An arginine near the start of a helix, just past a glycine-rich loop and beside a tyrosine, is the landmark of this site on an acylphosphatase from Alphaproteobacteria. The binder is a 94-residue minibinder that faces the site with its second and third helices.

Target sequence: MSKLSRRYFVTGRVQGVGYRYWATTRAKALNLVGWVRNRRDGRVEILAYGEKSDLDSLGQDLHAGPEAAQVDAVEEGPVTPEEAELAAGATKFSQTPTL

Starting binder: SLEIEKARLAKLKAQYKIAQAWLKEIVGAAPKDNEFIQKEIRVFAEFLEDHEVALKKFEKTGDEDDYEDGVWLYDDMKDIYENVLKQVEELKAQ

Here is the predicted structure of the unmutated complex.
């Protein structure tokens, strides 16, 4: 009903194992928009916008990943007002460069 | 473009053959010592099929979303291939 923005950080063996595309596929299936990227500290970061129930479902799904992934933790992080506004304007779920 | 994505698919197919040959070369290692390499190669194979499907879909529809799936699959698969290469080199150094 009301849409919101959420940030997730995924910790574990999650880079270079196909996690980003897998996460993109899950987010698209949940009708979420936003993006996924690798972080230089080894985590995968997701910023998503959509229905609360779909965001909750994404958070649960992020614990799995592709076969080669080993997820240690999925944590919610803060979203600035600027980031929330940009996410709300997105029309698709995409990958962005490593930061 | 369609031609760029076809070239990428051909490269990915060649990389898959190389990765399989690497695994055979290190076959003397215990199965547990190369378990992650096996999982990574299985993910690579799965994504290779997905890339081929995405390319065929893009050929049929011309839809930008179908094109983007191919691009993102390629990016992730490149990283997997590089990880497999690093792991094979580490095992050979032992």
């Amino acid at each position: 009903m009301s849409k919101l923005s959420r940030r997730y950080f995924v910790t574990g063996r999650v880079q270079g194992v196909g996690y980003r595309y897998w996460a993109t596929t899950r987010a698209k299936a949940l009708n979420l928009v936003g993006w996924v990227r690798n972080r230089r500290d080894g985590r995968v970061e997701i910023l998503a916008y959509g229905e609360k129930s779909d965001l909750d479902s994404l958070g649960q799904d992020l614990h799995a990943g592709p076969e080669a992934a080993q997820v240690d933790a999925v944590e919610e992080g803060p979203v600035t007002p600027e980031e929330a506004e940009l996410a709300a304007g997105a029309t698709k779920f995409s990958q962005t460069p490593t930061l | 473009s369609l031609e760029i994505e076809k070239a990428r698919l051909a490269k990915l197919k060649a990389q898959y053959k190389i990765a399989q040959a690497w695994l055979k070369e290190i076959v003397g290692a215990a199965p547990k010592d190369n378990e992650f390499i096996q999982k990574e190669i299985r993910v690579f194979a799965e994504f290779l099929e997905d890339h081929e499907v995405a390319l065929k879909k893009f050929e049929k529809t011309g839809d930008e979303d179908d094109y983007e799936d191919g691009v993102w699959l390629y990016d992730d698969m490149k990283d997997i291939y590089e990880n497999v290469l690093k792991q094979v080199e580490e095992l050979k150094a032992q």

All structures and binding effects here come from computer modelling, with nothing measured. Each candidate makes one or two swaps in the incumbent, the best binder so far, and is compared with it.

## Candidate 1: V43W

The binder's Val43, on helix 2, rests against Pro66 and Glu67 in a target loop. Tryptophan here is predicted to impair binding severely. The model cannot settle on a bound arrangement, probably because the indole is too bulky to fit against the loop.

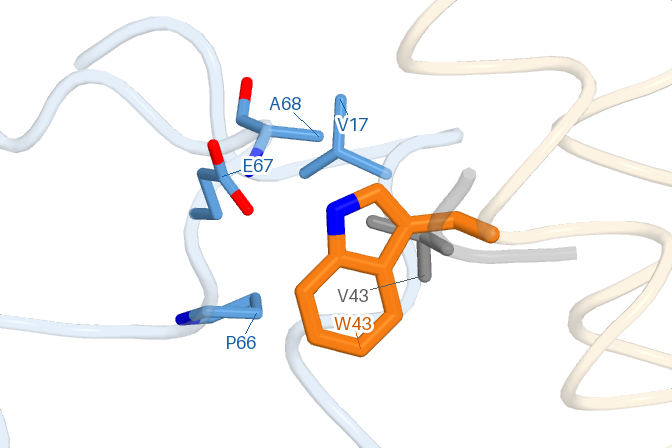
V43W, with the old side chain in gray, the new one in orange, and target Val17, Pro66, Glu67 and Ala68 in blue. Dashes in these pictures mark polar contacts in a single prediction; the text goes by what most predictions agree on, which may be fewer bonds.

## Candidate 2: V43I

The same valine, next to target Pro66 and Glu67, becomes isoleucine. Predicted binding is improved, and the swap is carried forward. Ile43 keeps both contacts and reaches target Ala68, suggesting that one extra carbon fills spare room. Elsewhere, binder Phe36 gains contact with target Val17, and binder Asp79 hydrogen-bonds to target Asn38.

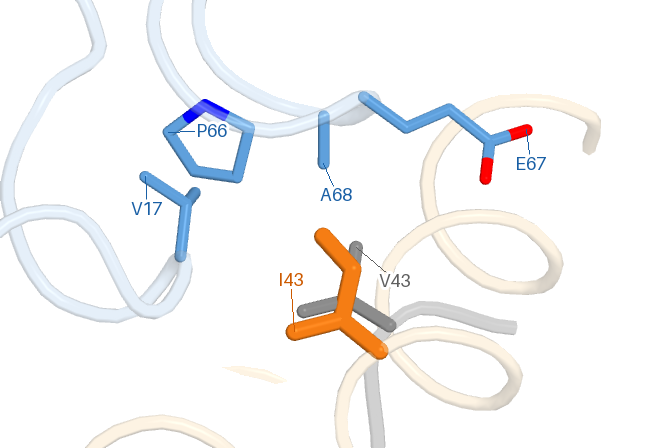
V43I beside target Val17, Pro66, Glu67 and Ala68.

## Candidate 3: F36Y and D76N

Phe36 on helix 2 touches target Arg13, Val17 and Ala68. Asp76 on helix 3 forms a salt bridge with the landmark arginine, Arg20, and a hydrogen bond to the backbone of target Tyr21. Together the swaps are computed to be very unfavorable, and no reliable complex emerges. Losing the charge opposite Arg20 is a plausible cause, though the two effects are not separated.

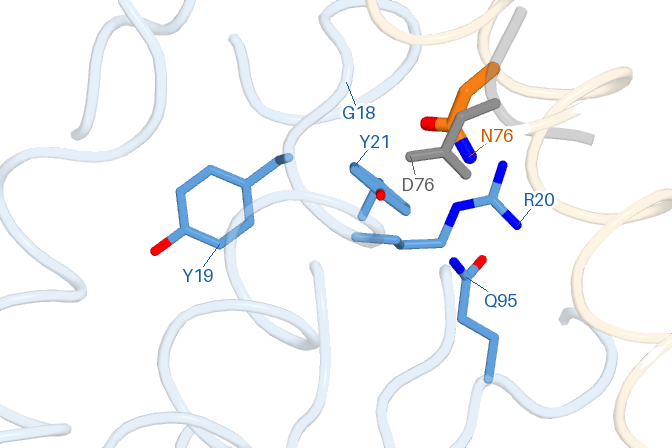
D76N with target Gly18, Tyr19, Arg20, Tyr21 and Gln95.

## Candidate 4: E64V and I80T

On helix 3, Glu64 only grazes target Lys92, while Ile80 lies against target Val17 and Gly18. Predicted binding is sharply reduced, and the binder's placement becomes uncertain. The smaller, more polar threonine may cover the loop poorly, and both new residues are relatively weak helix formers.

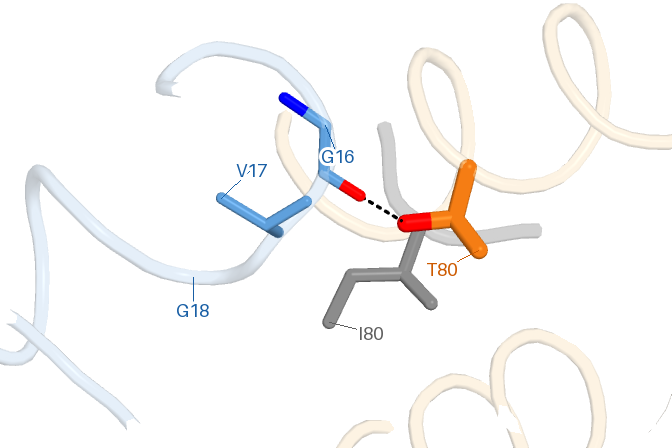
I80T next to target Gly16, Val17 and Gly18.

## Candidate 5: R42K and I43A

The binder's Arg42 pairs with target Glu67, and its neighbor Ile43 covers target Pro66, Glu67 and Ala68. This combination is predicted to impair binding greatly. Lys42 hardly reaches Glu67, Ala43 has no lasting contact, and binder Phe36 and Lys39 both lose target Ala68. Helix 2 appears to loosen from the loop when these two side chains shorten.

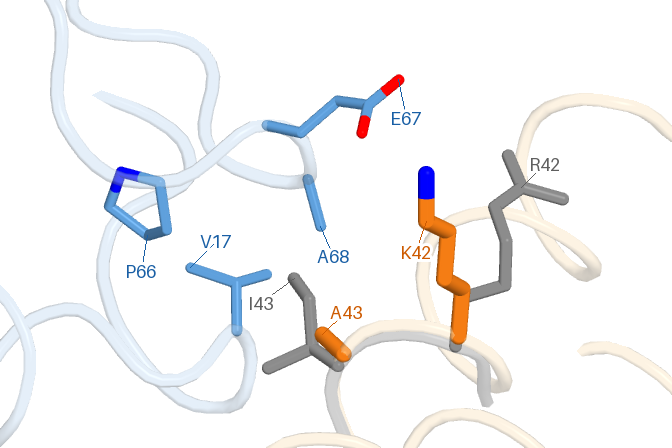
I43A and R42K facing target Val17, Pro66, Glu67 and Ala68.

## Candidate 6: W72N and D76N

Two helix 3 residues become asparagine: Trp72, which leans on target Ser94 and Gln95, and Asp76, which engages target Arg20 and Tyr21. The result is computed to be strongly unfavorable. Asn72 touches Tyr21 and Gln95. Asn76 hydrogen-bonds to Gln95 and the Tyr21 backbone, but the Arg20 salt bridge is gone, as is one between binder Asp69 and target Lys28. Neutral hydrogen bonds may not make up for the lost charge pairs.

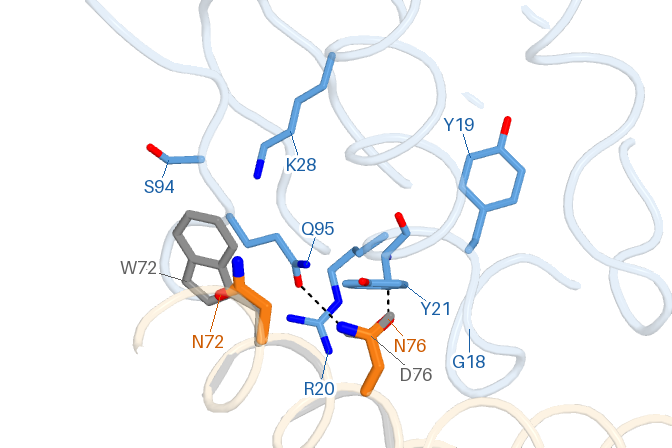
D76N and W72N among target Arg20, Tyr21, Lys28, Ser94 and Gln95.

## Candidate 7: D65W and Q87W

Toward opposite ends of helix 3, Asp65 brushes target Lys92 and Gln87 hydrogen-bonds to target Arg13. With tryptophan at both, predicted binding is much reduced. The model offers no trustworthy placement, so contacts cannot say whether added bulk or a lost polar interaction is responsible.

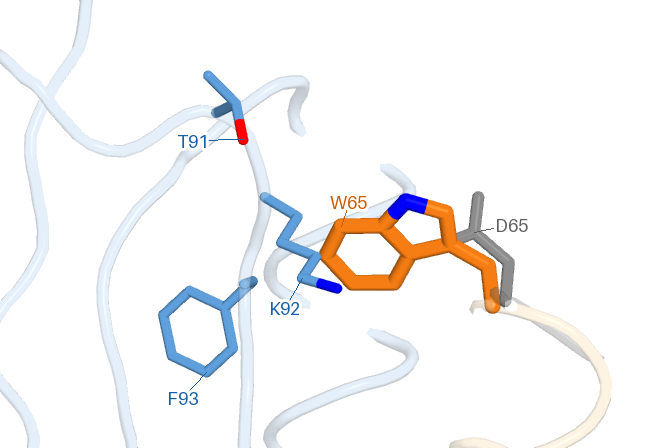
D65W laid onto the incumbent's pose, near target Thr91, Lys92 and Phe93.

## Candidate 8: K39R and E68R

The binder's Lys39, on helix 2, runs along target Glu67 and Ala68, and its Glu68, on helix 3, forms a salt bridge with target Lys92. Arginine at both positions is predicted to impair binding heavily. No well-defined complex results. E68R puts a positive charge opposite Lys92, so repulsion is a reasonable guess, although K39R may contribute.

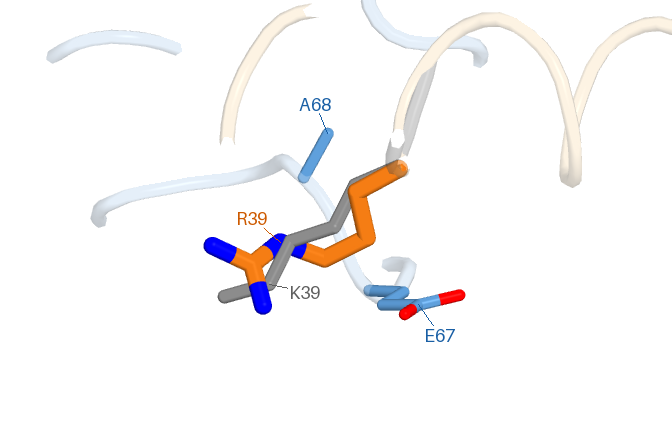
K39R superimposed on the incumbent's pose, beside target Glu67 and Ala68.

## Candidate 9: R42K and D79A

Arg42 is the binder's partner for target Glu67. Asp79, on helix 3, pairs with target Arg20 and hydrogen-bonds to target Asn38. These swaps are computed to be highly unfavorable, leaving the binding geometry unresolved. Alanine can make neither of the aspartate's polar interactions, which probably accounts for part of the drop.

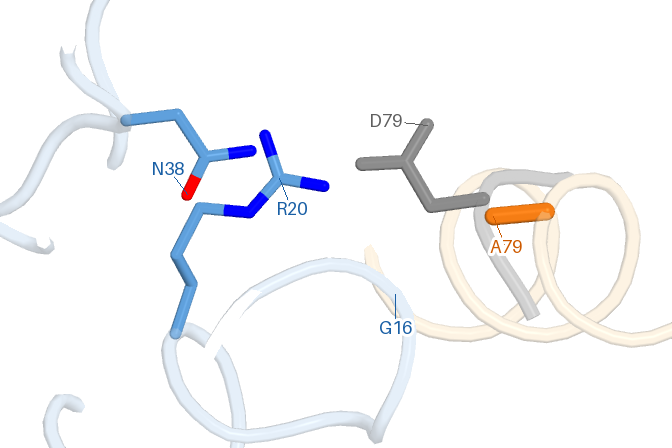
D79A with target Gly16, Arg20 and Asn38.

## Candidate 10: W72N and L73I

Of these helix 3 neighbors, Trp72 contacts target Ser94 and Gln95, and Leu73 contacts target Tyr21. Predicted binding is greatly reduced. Asn72 retains Gln95 and Ile73 still meets Tyr21, but on helix 2, Phe36 loses target Val17 and Ala68, and Ile43 loses target Pro66. Despite a gained salt bridge from binder Glu40 to target Arg13, the binder may be seated less well. Neither swap can be singled out.

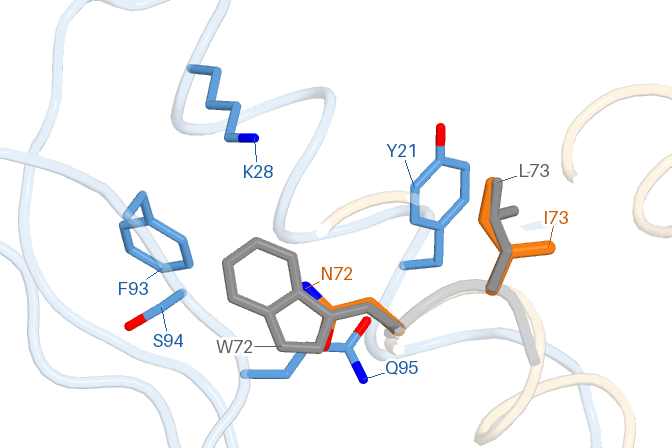
W72N and L73I near target Tyr21, Lys28, Phe93, Ser94 and Gln95.

## Candidate 11: D79L

Leucine replaces the binder's Asp79, the partner of target Arg20 and Asn38. This swap alone is predicted to impair binding severely, and the model finds no convincing way to dock the binder. A hydrocarbon side chain presumably leaves these polar target groups unsatisfied, pointing to a need for an acid here.

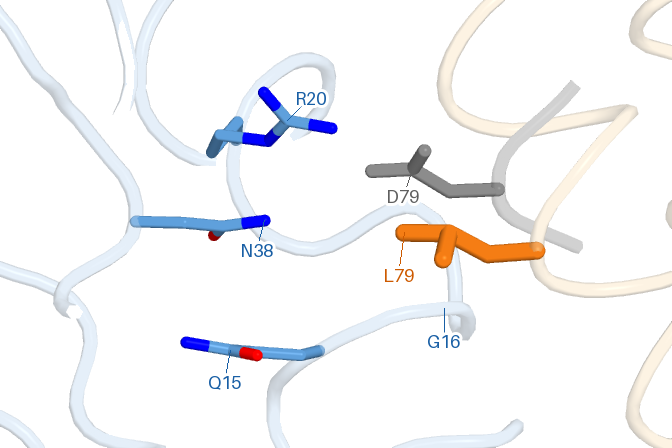
D79L beside target Gln15, Gly16, Arg20 and Asn38.

## Candidate 12: D76R and N83S

The binder's Asp76 holds target Arg20 and the Tyr21 backbone, while Asn83, two turns along, hydrogen-bonds to the backbone of target Gly16. The pair is computed to be very unfavorable. There is no dependable structure to inspect, but Arg76 would probably crowd and repel Arg20, and serine may be too short to reach Gly16.

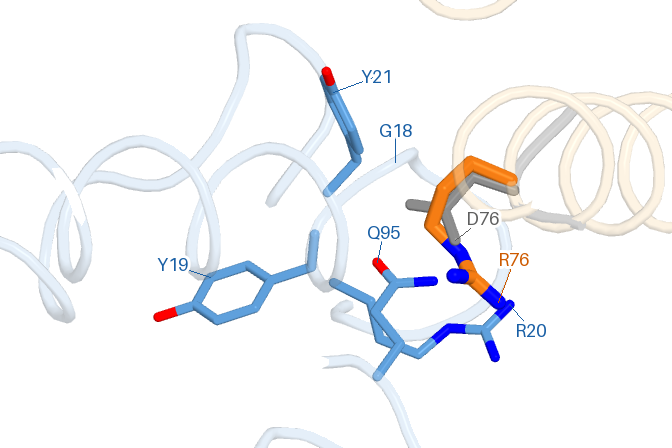
D76R placed on the incumbent's pose, with target Gly18, Tyr19, Arg20, Tyr21 and Gln95.

## Candidate 13: R42K

The binder's Arg42, salt-bridged to target Glu67, now becomes lysine with no accompanying swap. Predicted binding is reduced. Lys42 keeps the bridge, while binder Phe36 trades target Val17 for Gln70. Charge alone seems insufficient: arginine's longer reach and broad guanidinium group may suit the glutamate better.

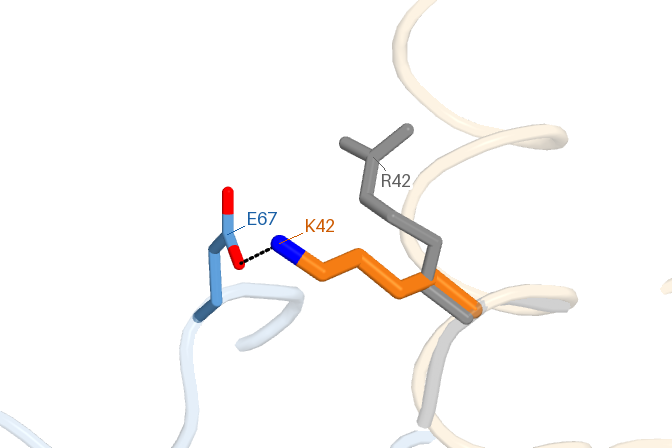
R42K opposite target Glu67.

## Candidate 14: E40Q and I43V

In the incumbent, Glu40 on helix 2 only skims target Gly16, Val17 and Ala68. Ile43, which returns to valine here, touches target Pro66, Glu67 and Ala68. The combination is predicted to improve binding and becomes the incumbent. Gln40 hydrogen-bonds to the Gly16 backbone, while Val43 keeps only Pro66. Since valine ranked below isoleucine earlier, E40Q is the likelier source of the gain, perhaps because an amide can donate a hydrogen bond and avoids burying a charge.

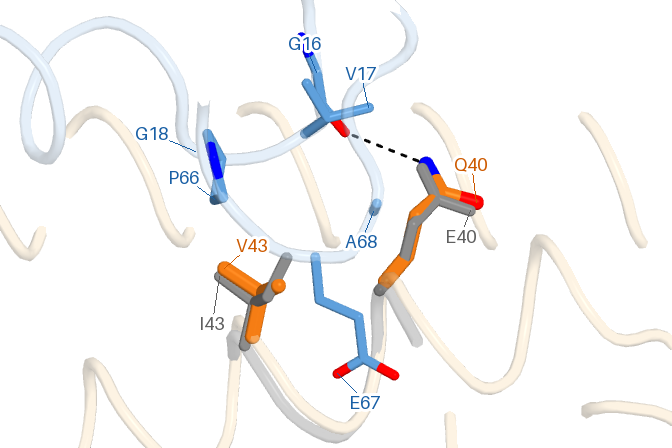
I43V and E40Q with target Gly16, Val17, Gly18, Pro66, Glu67 and Ala68.

## Candidate 15: F36Y

This swap adds a hydroxyl to the binder's Phe36, whose ring sits against target Arg13, Val17 and Ala68. Predicted binding is essentially unchanged, and the incumbent keeps phenylalanine. Tyr36 holds Arg13 and Val17 without Ala68, so either ring appears adequate. That casts suspicion on D76N in candidate 3, although the background differs.

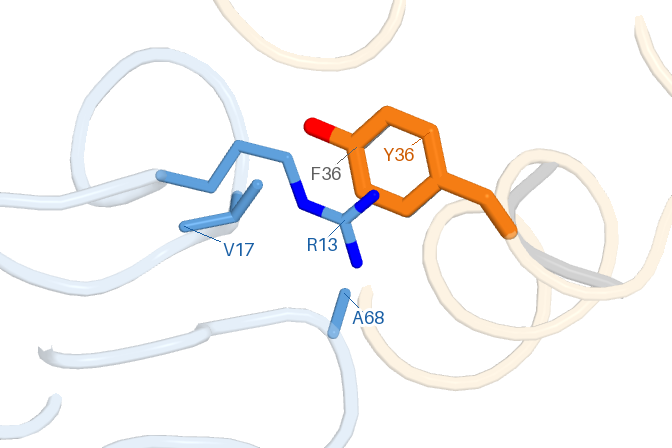
F36Y against target Arg13, Val17 and Ala68.

## Candidate 16: D76N and I80L

The binder's Asp76 now touches target Gly18 as well as Arg20 and Tyr21, and its Ile80 touches target Val17. The swaps are computed to be unfavorable and are not kept. Leu80 contacts both Gly16 and Val17, while Asn76 hydrogen-bonds to target Gln95 and the Tyr21 backbone but has no bridge to Arg20. The missing charge is again the likely cost, though D76N is never tested alone.

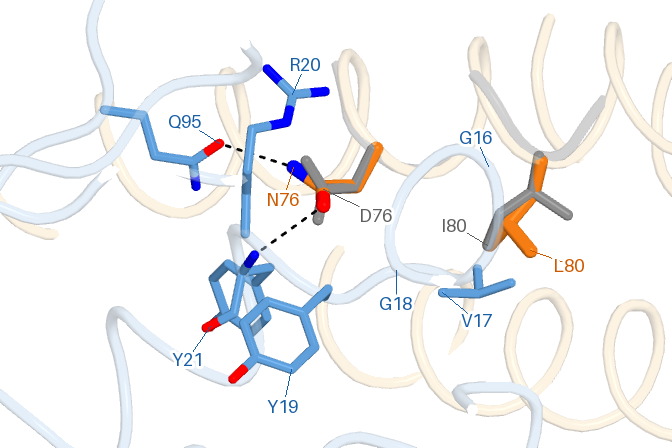
D76N and I80L along target Gly16 through Tyr21, with Gln95.

## Candidate 17: W72N and D79E

On helix 3, Trp72 lies against target Ser94 and Gln95, and Asp79 pairs with target Arg20. Predicted binding is improved, and both swaps pass into the incumbent. Glu79 keeps the salt bridge and adds hydrogen bonds to target Asn38 and the Gly16 backbone. Asn72 touches target Tyr21 and Gln95, binder Asp69 moves from target Lys28 to Tyr21, and binder Glu64 pairs with target Lys92.

Glutamate's extra reach is an attractive explanation, given how poorly the other W72N candidates fare, but neither swap is isolated.

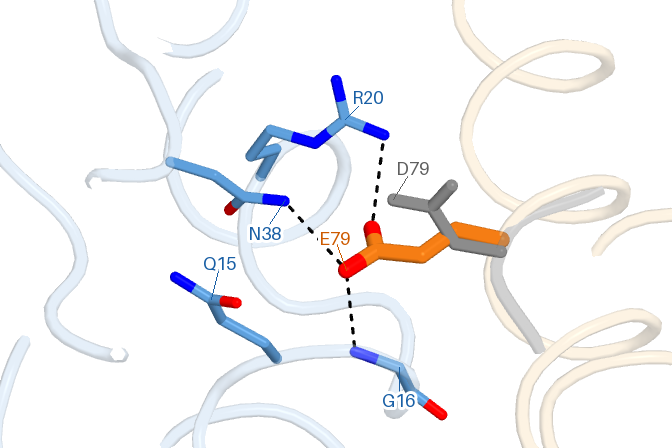
D79E with target Gln15, Gly16, Arg20 and Asn38.

## Candidate 18: D69F

Asp69 on helix 3 both touches and hydrogen-bonds to target Tyr21. Phenylalanine here is predicted to impair binding greatly, so the aspartate stays. Phe69 still meets Tyr21 but cannot make the hydrogen bond. Binder Asn72 also loses Tyr21, and binder Asp76 loses target Gly18, suggesting that the ring disturbs the fit along the helix.

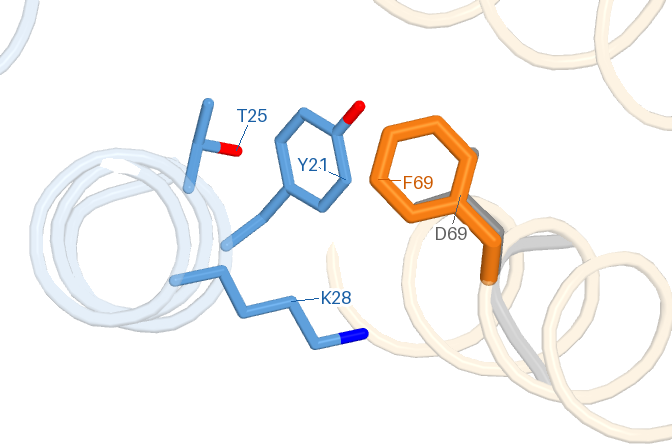
D69F near target Tyr21, Thr25 and Lys28.

## The best design

Candidate 17 ranks highest overall. It differs from the start by E40Q, W72N and D79E, its predicted binding is much improved over that design, and its interface is modelled with confidence.

Final binder: SLEIEKARLAKLKAQYKIAQAWLKEIVGAAPKDNEFIQKQIRVFAEFLEDHEVALKKFEKTGDEDDYEDGVNLYDDMKEIYENVLKQVEELKAQ

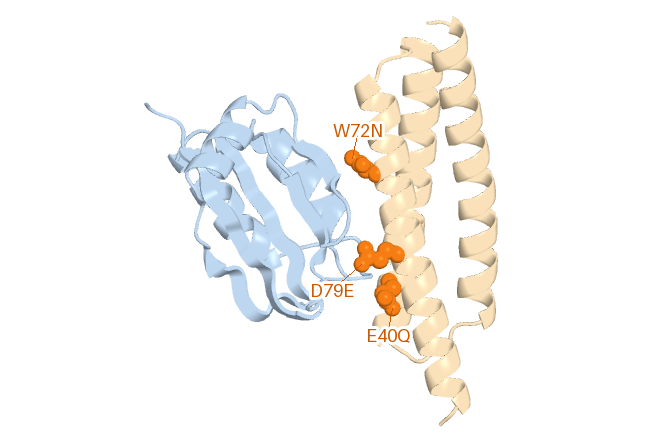
The whole final complex, with the target in pale blue, the binder in pale orange, and side chains that differ from the start as orange spheres.

## What this target wants

The predictions favor acids at binder positions 76 and 79, both paired with target Arg20 and hydrogen-bonded to the nearby backbone. The best design uses aspartate at 76 and glutamate at 79. Around them, binder Phe47, Asp69, Asn72 and Leu73 surround target Tyr21, binder Ile80 and Asn83 cover the glycine-rich loop, and binder Glu64 and Glu68 meet target Lys92.

On helix 2, the models prefer an aromatic ring at 36, glutamine at 40 for the target's Gly16 backbone, arginine at 42 for target Glu67, and valine or isoleucine at 43 against target Pro66.

The single swaps argue against tryptophan at 43, leucine at 79, phenylalanine at 69 and lysine at 42. With less certainty, the paired swaps warn against removing or reversing the charge at 76, placing a positive residue opposite target Lys92, and shrinking position 43 to alanine or position 80 to threonine.